The binder covers a mixed surface on its target, a RelE/ParE family toxin from a type II toxin-antitoxin system. Hydrophobic side chains project from loops around an exposed strand, with arginines and lysines close by.

Target sequence: MFEVYLSGKASKTLRRLDKKTAGKIKRILTSLRTSPIPIRKHDVRKVSGARDFYRIRVSDFRIVYRILWGIKEINVIKISRKDDETYKLKR

Starting minibinder, 72 residues: MELFAVIQYVDNKKGRRLEVKGIFSTDEAAEKYVKELEKKEKDKDVKYLPIPFLDEKELEENVEILRKSFMQ

Co-folded model of the target and the binder:
Amino acid sequence: MFEVYLSGKASKTLRRLDKKTAGKIKRILTSLRTSPIPIRKHDVRKVSGARDFYRIRVSDFRIVYRILWGIKEINVIKISRKDDETYKLKR
Amino acid sequence: MELFAVIQYVDNKKGRRLEVKGIFSTDEAAEKYVKELEKKEKDKDVKYLPIPFLDEKELEENVEILRKSFMQ
């Protein structure tokens, strides 16, 4: 079972989202504990050019996370809107 | 040295299964192989995604984690 940790940035974003969207995201994050790549139920992609990073699309948002397989940890790096194209994940 | 395994995820009318399709020495080669597989793939219920691993034992453990979660 994986331990899921949110960055300060990701945690702050989650707290600012509306209740319905935050609830969807929290359920996905909880599911990562036993399904680190939930490709059956969600749109999961590898982040191009970034080792060990994955992205899940949920509604208008993207969850970027890293899987640390050896220690069974998942680090949620950020939660952002898909239209936030000023960040380096757009390449 | 970290290696990369391309995993095939299938969830269609013939059943649900997960297979290792190839092993690569770089993230770039694994991603390129995924794109080649996706280009030829006609079944929308087939997905490809790479995972890293250090050795055969870790690959087997990680694939089994993925298989258990995918099969449920």

The binder's third strand lies against target Tyr54, while its second helix covers target Phe2, Pro36, Ile37 and Trp69. All structures and outcomes here are computed predictions, unverified by measurement. Each mutant is built on the template, the best design so far. Swapped residues belong to the binder, and the partners they touch belong to the target.

The first mutant swaps arginine 16 to tyrosine, leucine 49 to phenylalanine and isoleucine 51 to phenylalanine. Arg16 rests against Arg40, Leu49 sits among Ile37, Ile39, Arg45 and Tyr54, and Ile51 grazes Ile37 and Tyr54. The interface is likely worse than the template's. No reliable placement emerges; two added rings may crowd the third strand.

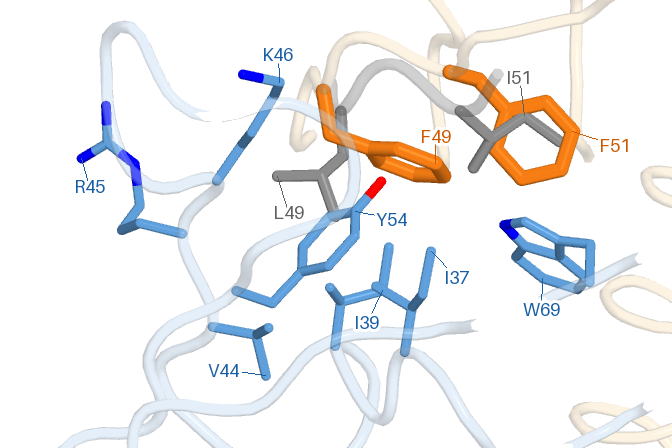
Leucine 49 and isoleucine 51 to phenylalanine near target Ile37, Ile39 and Tyr54, with old side chains gray, new ones orange and target residues blue. Throughout, dashed lines are the polar contacts of just the one model drawn; the text goes by what most predictions agree on, which may be fewer bonds.

Tyrosine 9 to leucine comes with arginine 16 to glutamine and isoleucine 65 to valine. Tyr9 touches Ile39, Arg16 meets Arg40, and Ile65 covers Phe2 and Pro36. This variant is predicted to bind less tightly. Its position is uncertain, though smaller side chains at 9 and 65 could leave hydrophobic surface uncovered.

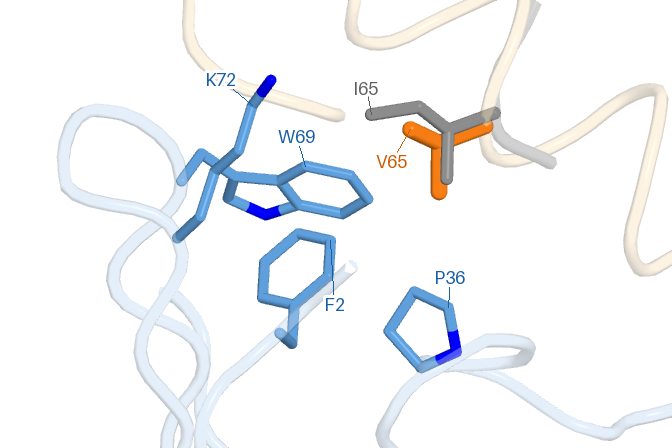
Isoleucine 65 to valine beside target Phe2, Pro36, Trp69 and Lys72.

Next are arginine 16 to tryptophan, leucine 49 to valine and phenylalanine 70 to aspartate. Arg16 and Phe70 both lean on Arg40, and Leu49 occupies the patch around Ile37. The modelled outcome for engagement is essentially no change, so the template stays. Trp16 still meets Arg40, Val49 loses Ile39 and Arg45, and Asp70 hydrogen-bonds to Ser35 and Arg40. Those bonds, and a new salt bridge from binder Glu31 to Lys46, may offset the lost packing.

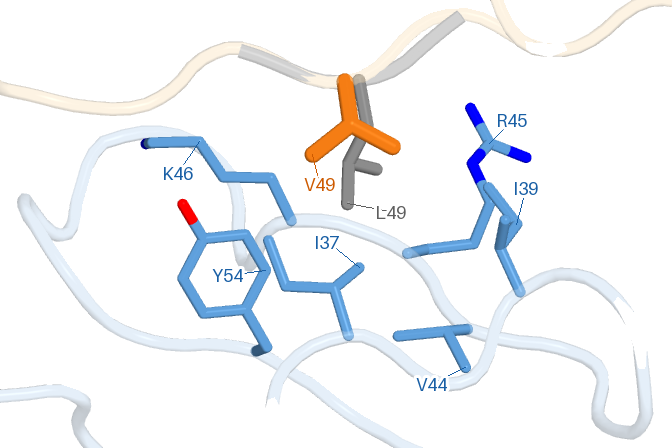
Leucine 49 to valine among target Ile37, Ile39, Arg45 and Tyr54.

Another mutant combines aspartate 11 to glycine, leucine 49 to histidine and phenylalanine 70 to arginine. Asp11 forms a salt bridge with Arg40, Phe70 lies against that arginine, and Leu49 has mostly hydrophobic partners. The interface is likely far worse, with no dependable pose. Removing an acid and adding a base near target Arg40 may cause repulsion, and histidine may be too polar for position 49.

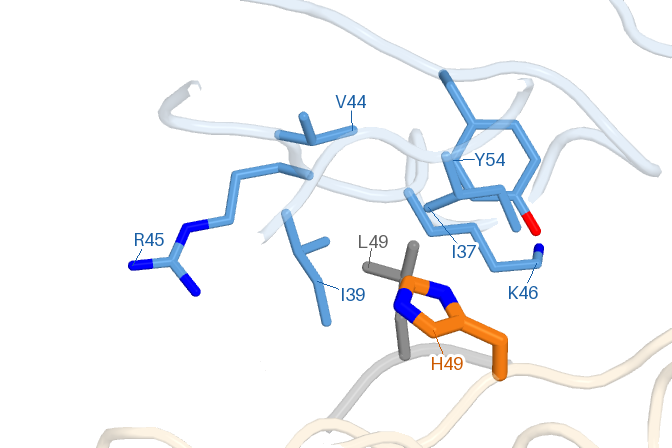
Leucine 49 to histidine among target Ile37, Ile39, Arg45 and Tyr54.

Tyrosine 9 to phenylalanine alters a first-strand residue that rests on Ile39. The variant is predicted to bind far more tightly and becomes the template. The ring still meets Ile39, while binder Glu31 gains a salt bridge to Lys46 and a hydrogen bond to the Gly49 backbone. Shedding the hydroxyl plausibly lets the ring settle better against a nonpolar surface.

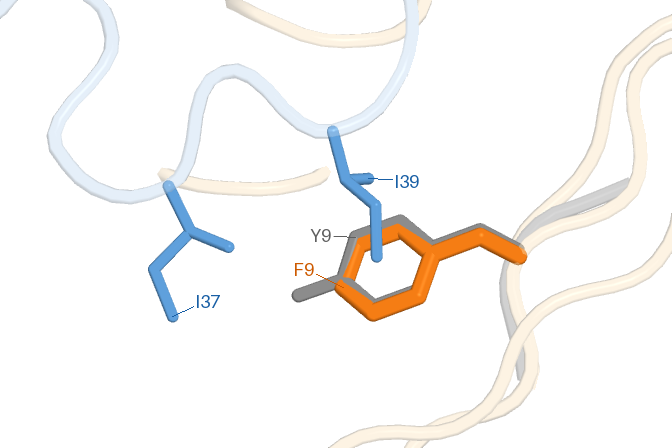
Tyrosine 9 to phenylalanine beside target Ile37 and Ile39.

Proline 50 to serine is paired with serine 69 to glycine. Pro50 touches Lys46 and hydrogen-bonds through its backbone to Tyr54; Ser69 lies against Ser35. The computed outcome is an improvement, and both swaps carry forward. Ser50 keeps the backbone bond but leaves Lys46, Gly69 only brushes Thr34 and Ser35, and binder Leu49 loses Arg45 and Lys46. Serine may suit a strand better than proline, but neither swap is tested alone.

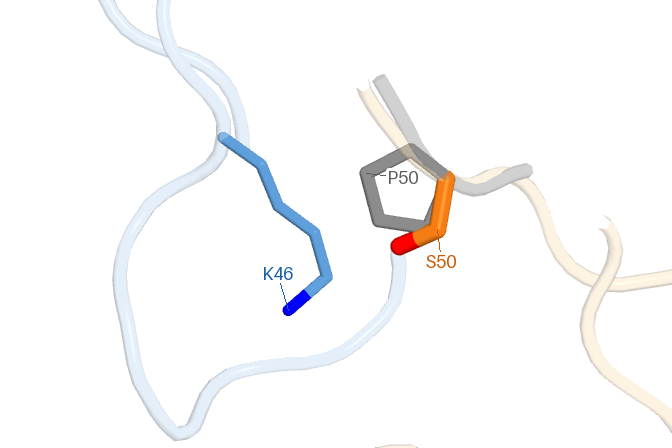
Proline 50 to serine beside target Lys46.

Leucine 49 to valine and serine 50 to valine change neighbors on the third strand. Leu49 contacts Ile37, Ile39 and Tyr54, and Ser50 holds the backbone bond to Tyr54. The interface is likely worse than the template's. Val49 falls short of Ile39, Val50 presses on Lys46, and binder Phe70 loses a backbone bond to Arg40, although binder Asp11 gains a salt bridge there. Either valine could be responsible.

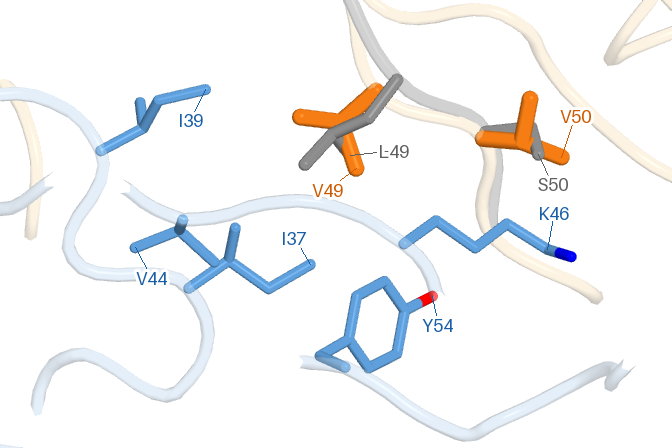
Leucine 49 and serine 50 to valine near target Ile37, Ile39, Lys46 and Tyr54.

The next swaps are lysine 47 to arginine, aspartate 55 to serine and asparagine 62 to glutamine. Lys47 touches Ile39, Asn62 touches Trp69, and loop residue Asp55 has no steady partner. Predicted binding is about as tight as before, and the template stays. Arg47 adds a salt bridge to Asp43 and a bond to the Val44 backbone but approaches the like-charged Arg45, while binder Ile51 and Pro52 lose Trp69. Gains and losses may cancel.

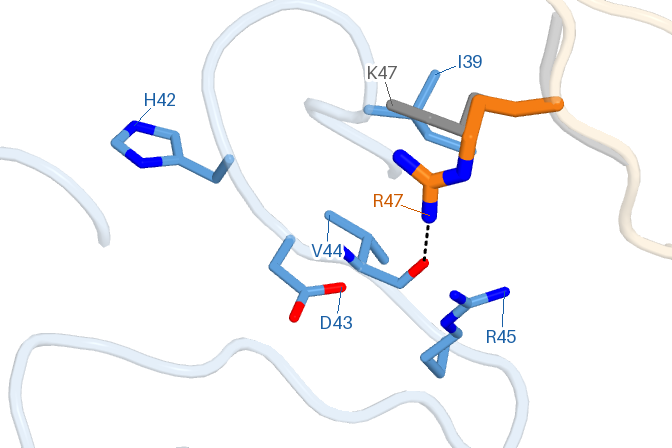
Lysine 47 to arginine near target Ile39, Asp43, Val44 and Arg45.

Aspartate 27 to leucine joins leucine 66 to tyrosine and glutamine 72 to isoleucine. Asp27 pairs with Lys46 and touches Arg51, Leu66 rests on Ile37 and Trp69, and Gln72 skims Thr34, Arg40 and Lys41. The modelled outcome is a large loss, and the binder cannot be placed reliably. Removing a salt bridge and forcing a larger, more polar residue into position 66 are both plausible causes.

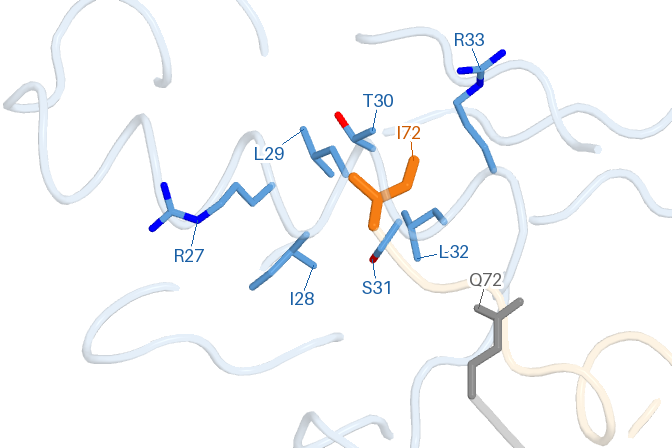
Glutamine 72 to isoleucine, laid onto the earlier design's pose, with target Arg27 through Arg33.

Isoleucine 65 to tyrosine accompanies glutamine 72 to valine. Ile65 nestles among Phe2, Pro36, Trp69 and Lys72, whereas the binder's terminal Gln72 makes only glancing contacts. The interface is likely worse. Tyr65 bonds to the Met1 backbone but gives up Pro36 and Trp69, and Val72 makes a backbone bond to Arg40. Tyrosine may fit this hydrophobic patch less well than isoleucine.

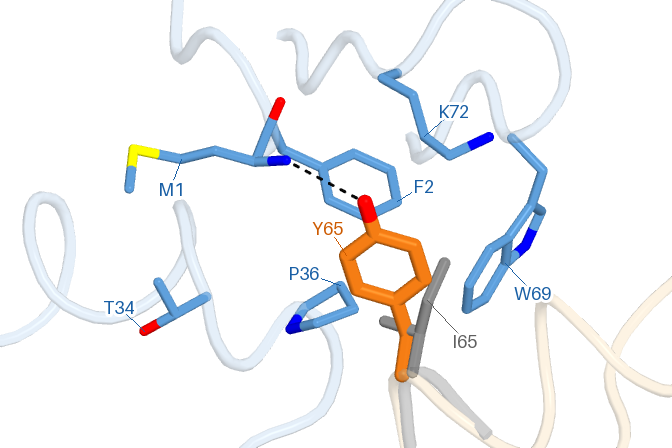
Isoleucine 65 to tyrosine near target Met1, Phe2, Pro36, Trp69 and Lys72.

Phenylalanine 9 to tyrosine returns the hydroxyl to the ring lying on Ile39. This variant is expected to bind less tightly. The Ile39 contact persists, binder Glu31 gains packing against Lys46, and binder Ile51 loses Trp69. These contacts explain little, but the result again suggests a preference for a nonpolar ring.

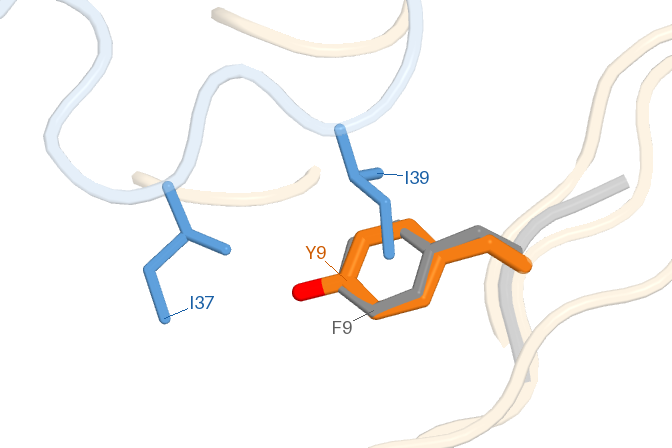
Phenylalanine 9 to tyrosine beside target Ile37 and Ile39.

Asparagine 62 to glutamine, now alone, lengthens a second-helix amide that touches Trp69. Computed engagement is about unchanged, and the swap is not kept. Gln62 still meets Trp69, while binder Ile51 and Pro52 lose it and binder Glu31 settles against Lys46. Either amide seems acceptable.

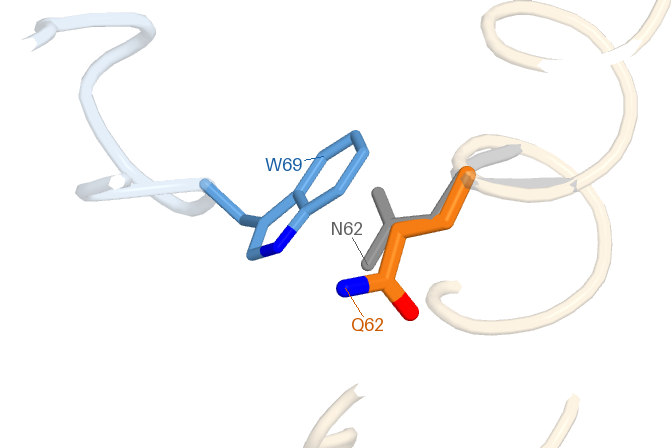
Asparagine 62 to glutamine beside target Trp69.

Serine 50 to leucine enlarges a residue whose only steady contact is its backbone bond to Tyr54. The interface is likely far worse than the template's. That bond survives, but Leu50 lies against Lys46 and binder Asp27 loses Arg51. Proline, valine and leucine all touch this lysine and all occur in designs that trail their serine counterparts, so nonpolar bulk may hinder a side chain that prefers acidic neighbors.

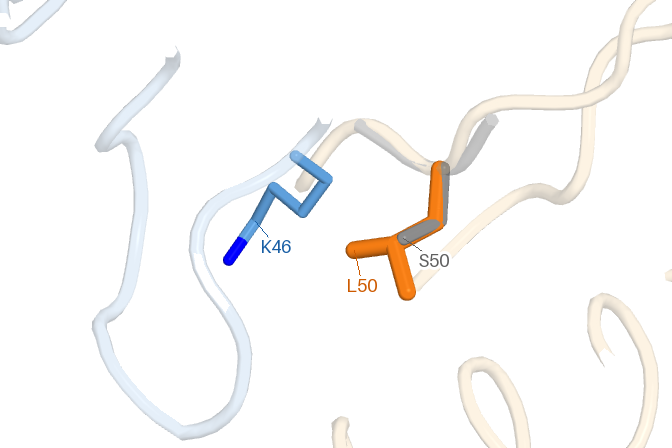
Serine 50 to leucine beside target Lys46.

Aspartate 55 to serine, glutamate 58 to alanine and asparagine 62 to glutamine come together. Asp55 lacks a steady partner, Glu58 brushes Trp69 and Gly70, and Asn62 rests on Trp69. The variant is predicted to bind more tightly and becomes the template. Ser55 and Ala58 make no lasting contact, Gln62 keeps Trp69, and binder Glu31 gains packing against Lys46. Since the other two swaps appeared in neutral mutants, removing the glutamate near target Trp69 may be what helps, though it is not isolated.

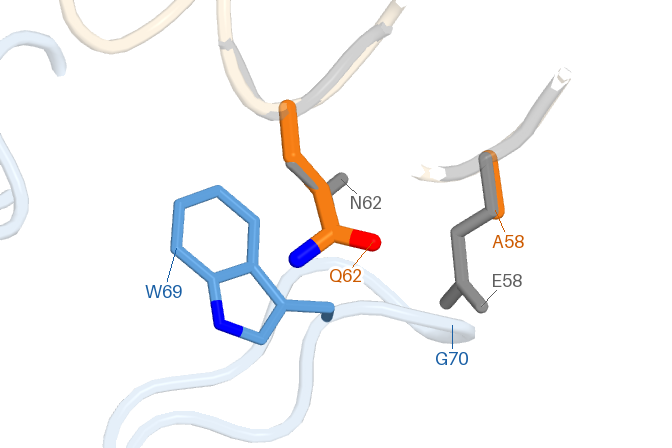
Asparagine 62 to glutamine and glutamate 58 to alanine near target Trp69 and Gly70.

Aspartate 45 to asparagine neutralizes a binder loop residue with no steady target contact. The modelled outcome is no real change, and the template stays. Asn45 also finds no partner, so charge here probably matters little.

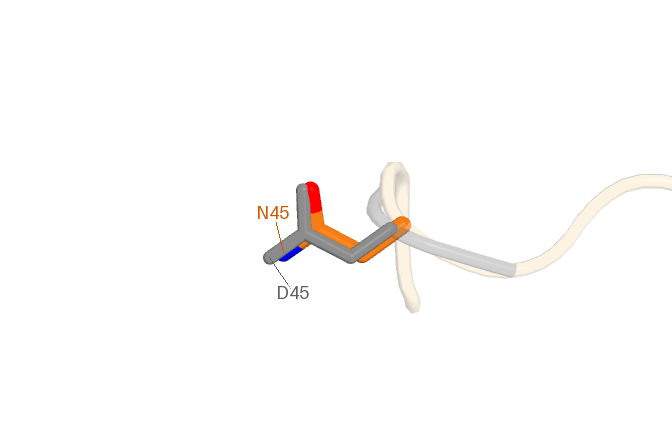
Aspartate 45 to asparagine, with no target residue close enough to draw.

Glutamate 2 to methionine is combined with isoleucine 51 to leucine and isoleucine 65 to tyrosine. Glu2 forms a salt bridge with Arg51, Ile51 grazes Ile37, Tyr54 and Trp69, and Ile65 covers Phe2, Pro36 and Trp69. The interface is likely far worse. Leu51 meets Trp69, and Tyr65 keeps the old partners while bonding to the Met1 backbone. Met2 touches Arg51 without pairing its charge, and binder Asp27 loses that arginine too. The missing salt bridge is a plausible cause, though the other swaps may contribute.

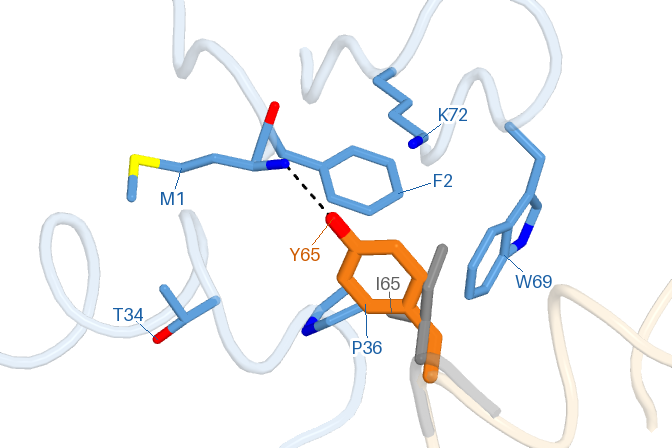
Isoleucine 65 to tyrosine near target Met1, Phe2, Pro36 and Trp69.

Phenylalanine 9 to tyrosine comes with proline 52 to serine and glutamine 62 to isoleucine. Phe9 rests on Ile39, Pro52 skims Arg51, Asp52, Tyr54 and Trp69, and Gln62 touches Trp69. Predicted binding is far weaker. Tyr9 and Ile62 keep their partners and Ser52 hydrogen-bonds to target Asp52, but binder Asp11 and Glu31 lose packing against Arg40 and Lys46, respectively. Tyr9, unfavorable alone, probably explains part of the drop.

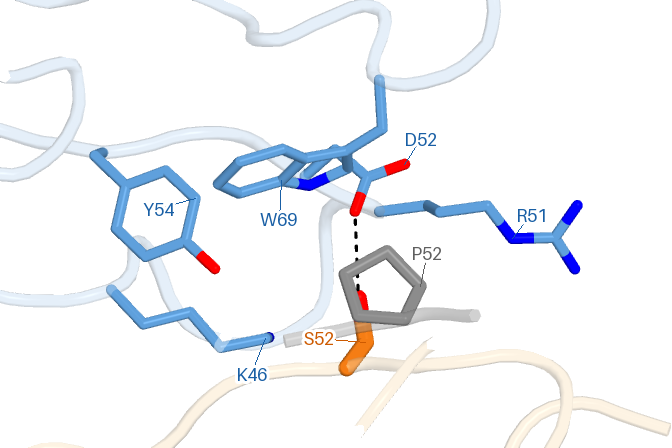
Proline 52 to serine near target Arg51, Asp52, Tyr54 and Trp69.

Phenylalanine 9 to isoleucine is paired with glutamate 31 to tyrosine. Phe9 contacts Ile39, while Glu31, on the first helix, forms a salt bridge with Lys46 and bonds to Ser48 and the Gly49 backbone. The computed outcome is a large loss, with no trustworthy placement. Tyrosine cannot supply the acid's charge, and isoleucine may cover target Ile39 less well than a ring.

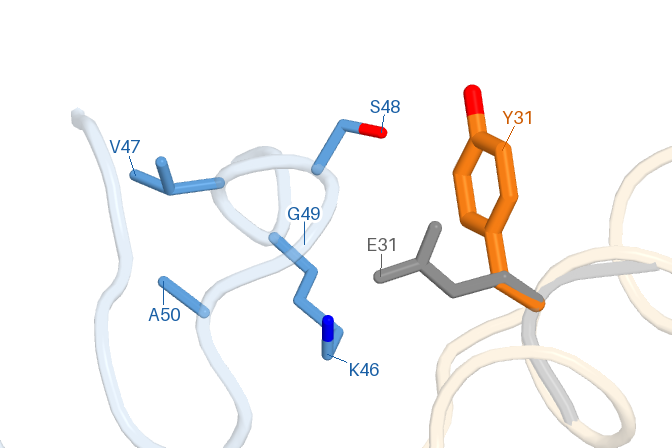
Glutamate 31 to tyrosine, laid onto the earlier design's pose, near target Lys46, Ser48 and Gly49.

The best design carries tyrosine 9 to phenylalanine, proline 50 to serine, aspartate 55 to serine, glutamate 58 to alanine, asparagine 62 to glutamine and serine 69 to glycine. Its interface is confidently modelled and predicted to be far better than the starting one.

Final sequence: MELFAVIQFVDNKKGRRLEVKGIFSTDEAAEKYVKELEKKEKDKDVKYLSIPFLSEKALEEQVEILRKGFMQ

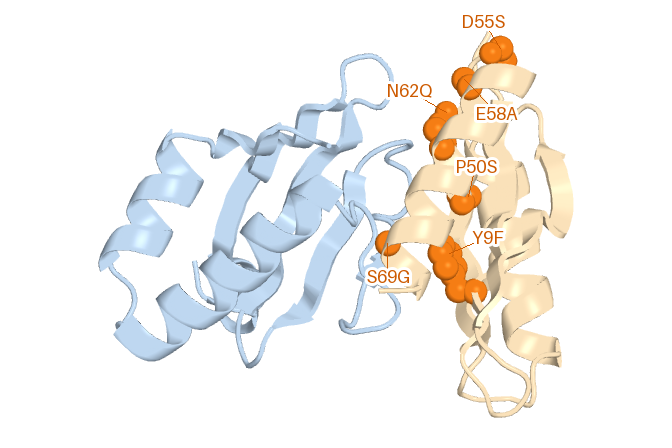
The final complex, with the target pale blue, the binder pale orange and side chains that differ from the start as orange spheres.

The predictions favor a binder that matches the target's hydrophobic patches with nonpolar side chains. The clearest case is phenylalanine at 9, against target Ile39. Combined swaps also support leucine at 49 across Ile37, Ile39 and Tyr54, isoleucine at 65 on Phe2, Pro36 and Trp69, and leucine at 66 on Ile37 and Trp69. Position 50 does best with a small serine that bonds to Tyr54 through its backbone, and 62 accepts either amide.

Around these contacts, the predictions favor acids facing the target's bases: binder Glu2 at Arg51, Asp27 and Glu31 at Lys46, and Asp11 near Arg40, although none is swapped alone. They argue against a ring hydroxyl at 9 and nonpolar bulk at 50 and, more tentatively, against tyrosine at 65, added positive charge near target Arg40, and the loss of those acids.